# Mutating a minibinder against a DUF503 protein

The target is a DUF503 domain-containing protein from a Gemmatimonadota bacterium.

Target sequence: MTAMVVTVSTWELSMPGSRSLKEKRAVLRSLKDRLGRMNVSVAESGLHDVRNRGRITVAFLAAHAAQADSILMSVDRLIAGARGAVVVDSSSERF

Starting binder sequence: MLEEVLKAIDEYAENYVKGLSEEDAKKFLKALKEAAEEVIKEVEGKDLKELKKKLKEIKANSLKKALKLSMIAFLLATIEQEENE

Modelled complex:
């Protein structure tokens, strides 16, 4: 039985241009839609009532560490390039 | 909260199986169902400390266990962020 690598990563985002919860949700929805086209699980994981901050958690499976690193790098690039949001903190845990 | 985690994992599963043979897709979906059923029972009534302990005990040495680990780790990430403010 081949062992798998599980990665769970969280990004905290600042959206300084968002003037309402509605504008924040639009930014996050766009980001989540783009992440959803990748082979990762994605959900908002906090800061739901904060107008200009958000938190997104991603989880995914990989066959080995090199694959996990590659997927994480791609996810990180997508989030860092998101328009309307700036990454203010991130963390990752591998199992 | 658990519902949102399980929904996210279900959406992930739909994309994941597209790259698999029919046989492997069936194995994945069976493992997913079993993992979800077990997680629902195992997290019921547990506090943050108990869930962290369970997370460290799970080894990702099978597809089902990897999926259970993903679900619990995902849930913990949500809980910990709320408790920090």

All structures and binding outcomes described here come from computation, not from measurement.

## Trial 1: L69F

L69F, in binder helix 4, ranks far worse than the starting design, our first baseline. The leucine rests against target V6 and F95, whereas the phenylalanine variant has no reliably predicted binding pose. Both side chains are hydrophobic, so the ring's size or shape is the likely problem.

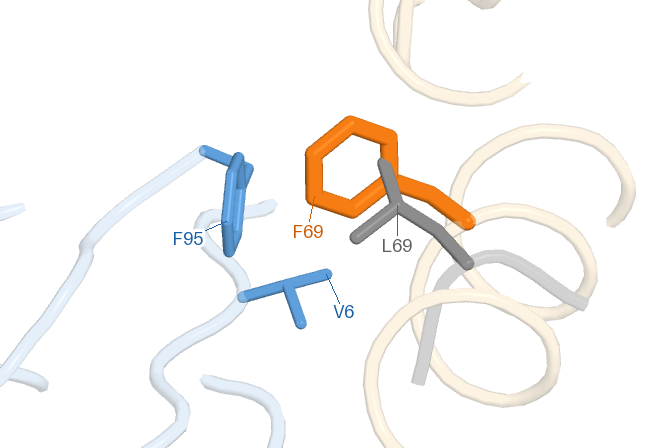
L69F beside target V6 and F95, with the old side chain in gray, the new one in orange and target residues in blue. Only one of the repeated predictions is pictured each time, with dashes for its possible hydrogen bonds; the text follows the consensus of the predictions, so the two can differ.

## Trial 2: A8Y

In helix 1, A8Y comes out far behind in the prediction. The alanine makes a backbone hydrogen bond with target S41, and with tyrosine the binder cannot be placed confidently. Such a close approach probably leaves little room for an aromatic ring.

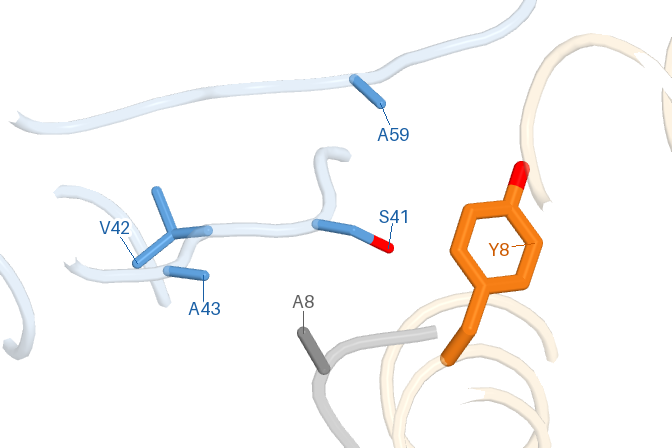
A8Y with target S41, V42, A43 and A59.

## Trial 3: Y12K

Y12K is expected to reduce affinity sharply. From helix 1, the tyrosine lies against target N39, V40, S41, F60 and L61 and hydrogen bonds to the L61 backbone. The lysine variant yields no convincing complex, plausibly because a flexible, charged chain cannot replace a broad ring and its hydroxyl.

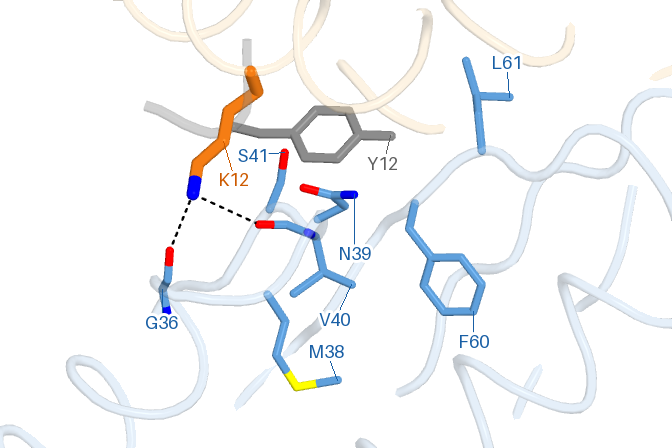
Y12K with target residues including N39, V40, S41, F60 and L61.

## Trial 4: T78L

Predicted affinity is higher with T78L, in helix 4. Both threonine and leucine contact target S45, and binder Q81 now meets that loop residue too. Leucine may fill the space better, and it generally suits a helix more than threonine does. This variant becomes the baseline.

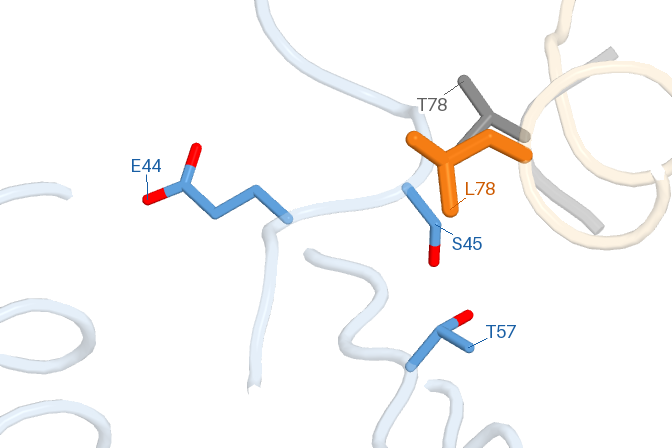
T78L near target E44, S45 and T57.

## Trial 5: A66R

A66R, also in helix 4, ranks far worse. Alanine's methyl group sits against target M4, while arginine leaves the binding mode uncertain. A long, charged side chain seems poorly suited to this close, nonpolar contact.

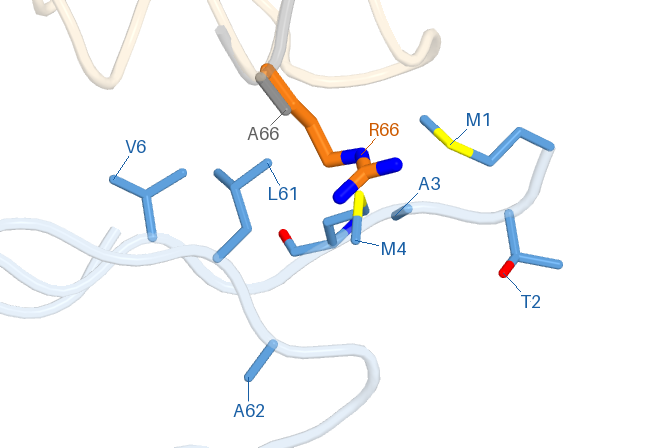
A66R laid onto the baseline pose, with target residues including M4, V6 and L61.

## Trial 6: S62W

The loop mutation S62W falls far behind the baseline in the prediction. The serine has no consistent contact with the target, yet the tryptophan variant lacks a dependable pose. No lost serine contact explains this, though the large ring might crowd the target or distort the binder's loop.

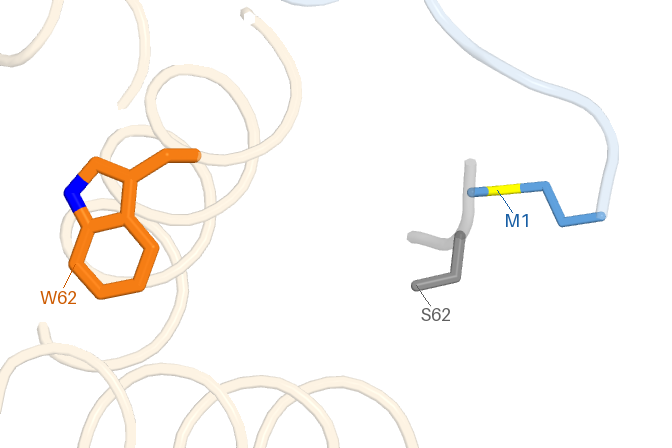
S62W laid onto the baseline pose, near target M1.

## Trial 7: A77I

With A77I in helix 4, predicted affinity is lower. Alanine only grazes target V8, T10 and T57, whereas isoleucine presses on V8 and T57. Binder E85 gains a salt bridge with target R55, but binder Q81 loses its contact with target T10 and its backbone hydrogen bond with R55. The added bulk may shift the helix at its neighbors' expense.

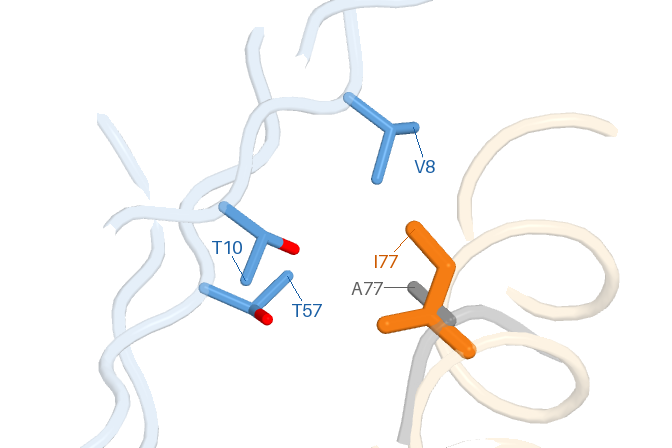
A77I with target V8, T10 and T57.

## Trial 8: S70A

S70A, in helix 4, ranks worse. Serine and alanine both make only glancing contact with target V6 and L61, and the variant picks up a backbone hydrogen bond between binder A8 and target S41. These contacts do not account for the decline.

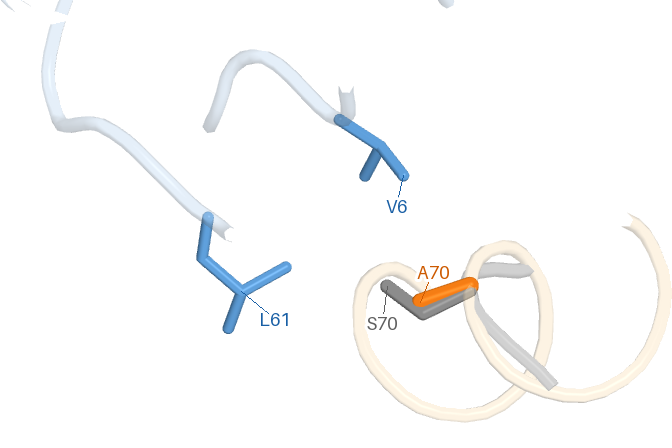
S70A beside target V6 and L61.

## Trial 9: E4Y

E4Y, early in helix 1, is expected to reduce affinity greatly. The glutamate has no persistent partner on the target, and no trustworthy complex emerges with tyrosine. The contacts leave the cause open.

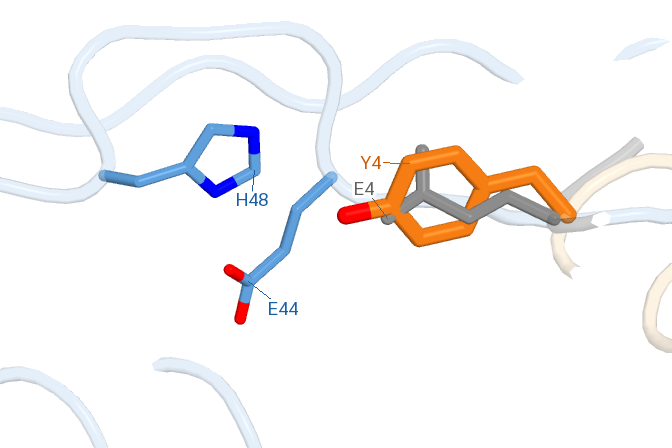
E4Y laid onto the baseline pose, with target E44 and H48.

## Trial 10: F74I

The prediction puts F74I far behind. This helix 4 phenylalanine covers target strand residues S41, V42, A43, T57 and A59, and the isoleucine variant finds no well-defined pose. Hydrophobicity alone appears insufficient, as a shorter, branched side chain probably cannot span the same surface.

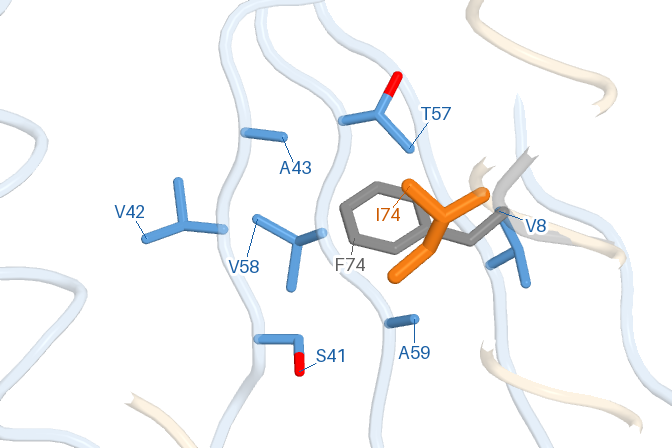
F74I with target residues including S41, V42, A43, T57 and A59.

## Trial 11: S70M

S70M ranks far better. Where serine only brushes target V6 and L61, methionine settles against V6, A59, F60 and L61. Binder A8 also gains its backbone hydrogen bond with target S41, and binder E85 a salt bridge with target R55.

The A8 bond appears with S70A as well, so it is unlikely to explain the improvement alone. More plausibly, a long, flexible, nonpolar side chain fills a hydrophobic space that both serine and alanine leave empty. The baseline now carries S70M/T78L.

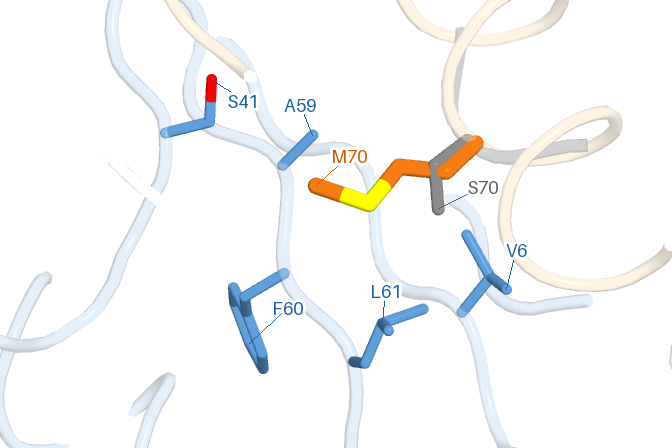
S70M with target V6, S41, A59, F60 and L61.

## Trial 12: N61W/Q81W

N61W/Q81W leaves predicted affinity essentially unchanged. In the binder's loop, N61 contacts target M1, while W61 merely skims T2 and A3. In helix 4, W81 keeps glutamine's packing against target T10, S45 and R55 but loses the hydrogen bonding to R55. The individual effects could be small or could cancel, and neither mutation is kept.

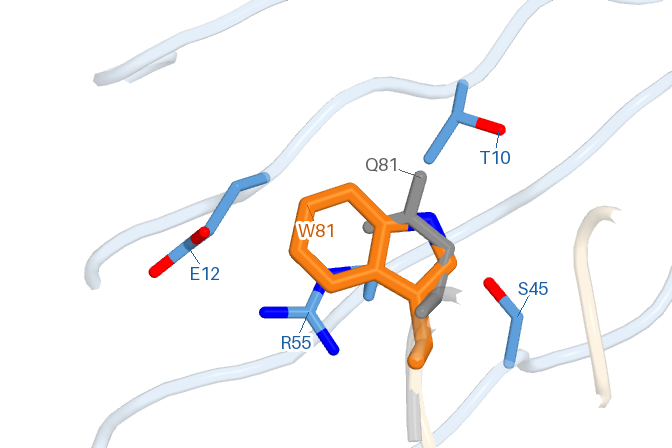
Q81W with target T10, E12, S45 and R55.

## Trial 13: L67A

Predicted affinity is much lower with L67A, in helix 4. Leucine leans on target L61, which alanine scarcely reaches. Binder Y12 loses its contact with target F60 and its hydrogen bond to the L61 backbone, and binder A8 loses its bond with target S41.

New salt bridges from binder K52 and K56 to target E93, and K52 packing against target F95, do not compensate. The leucine may help seat helix 1 as well as making its own contact.

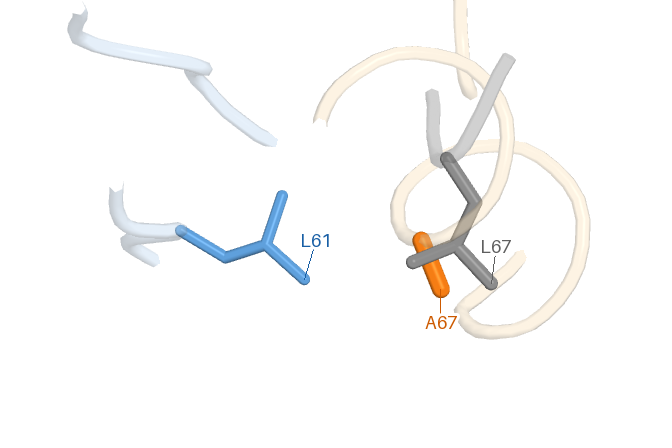
L67A beside target L61.

## Trial 14: I9M/F74H

Together, I9M/F74H rank worse than the baseline. In helix 1, I9 has a backbone hydrogen bond with target S41, which M9 only lightly touches. Binder H74 hydrogen bonds to S41 and still contacts target S41, T57 and A59, but gives up V42 and A43.

Elsewhere, binder L78 reaches target A43 and binder E82 bonds to the target G46 backbone, while binder A8 loses its S41 bond. The smaller, more polar ring may cover the strands less well, but this trial cannot separate the two mutations.

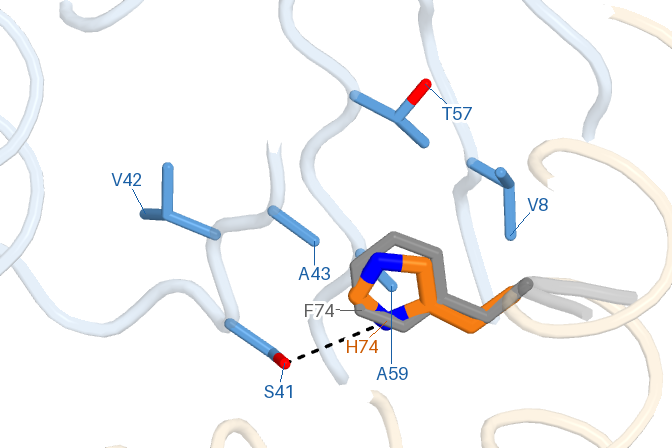
F74H with target V8, S41, V42, A43, T57 and A59.

## Trial 15: E85Q

E85Q, at the binder's C terminus, is expected to enhance affinity. Glutamate forms a salt bridge with target R55, whereas glutamine lies against target G46 and L47. A neutral amide may fit this loop more easily, and an exposed salt bridge is often worth little because water competes for both charges. E85Q joins the baseline.

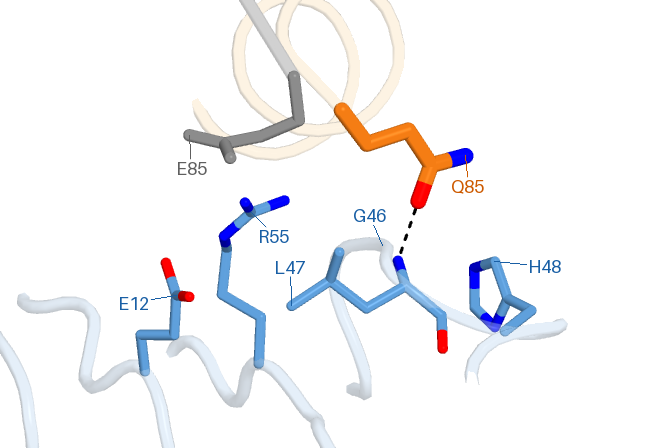
E85Q with target E12, G46, L47, H48 and R55.

## Trial 16: I9M/E83L

I9M/E83L comes out ahead in the prediction. Binder position 9 again exchanges its backbone hydrogen bond with target S41 for a faint contact. Position 83, in helix 4, has no regular target contact before or after, although binder N84 gains a backbone hydrogen bond with target R55. An indirect effect on the binder's shape is possible, but neither mutation can be credited alone. Both are kept.

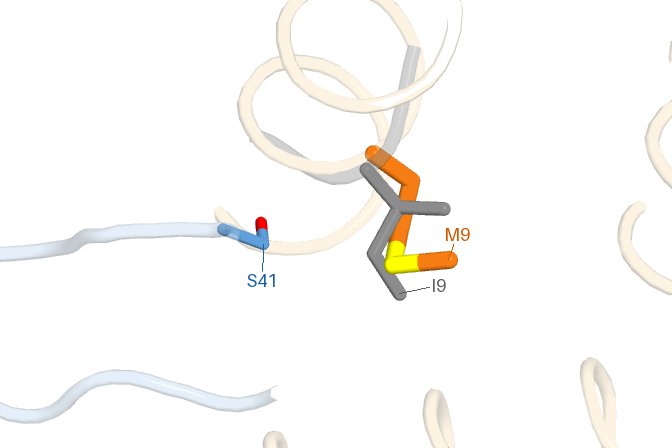
I9M beside target S41.

## What the predictions favor

The best design overall carries I9M/S70M/T78L/E83L/E85Q. It ranks far better than the start, and its interface is predicted with confidence.

Final binder sequence: MLEEVLKAMDEYAENYVKGLSEEDAKKFLKALKEAAEEVIKEVEGKDLKELKKKLKEIKANSLKKALKLMMIAFLLALIEQELNQ

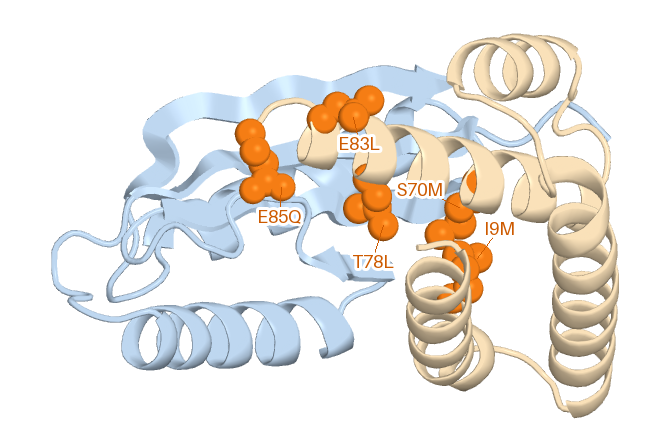
The whole final complex, with the target in pale blue, the binder in pale orange and side chains that differ from the start as orange spheres.

The predictions favor a binder whose helix 4 covers the target's strands with nonpolar side chains of well-matched size. Binder M70 reaches target V6, A59, F60 and L61, while binder F74 spreads a ring across target S41 to A43, T57 and A59. Leucine suits binder positions 67, 69 and 78. From helix 1, Y12 supplies both an aromatic surface and a hydrogen bond to the target L61 backbone.

Near the binder's C terminus, the modelled interface is more polar. Binder Q81 and N84 hydrogen bond with target R55, and binder E82 and Q85 engage the target loop from G46 to H48, with neutral glutamine preferred over glutamate at position 85.

The predictions argue against bulky replacements for binder A8, A66 and A77, and against the aromatic residues tried at positions 4, 62 and 69. They also disfavor trimming position 67 or 70 to alanine, or giving up the rings at 12 and 74. Extra bulk is favored where it appears to fill an empty space while leaving the neighboring contacts intact.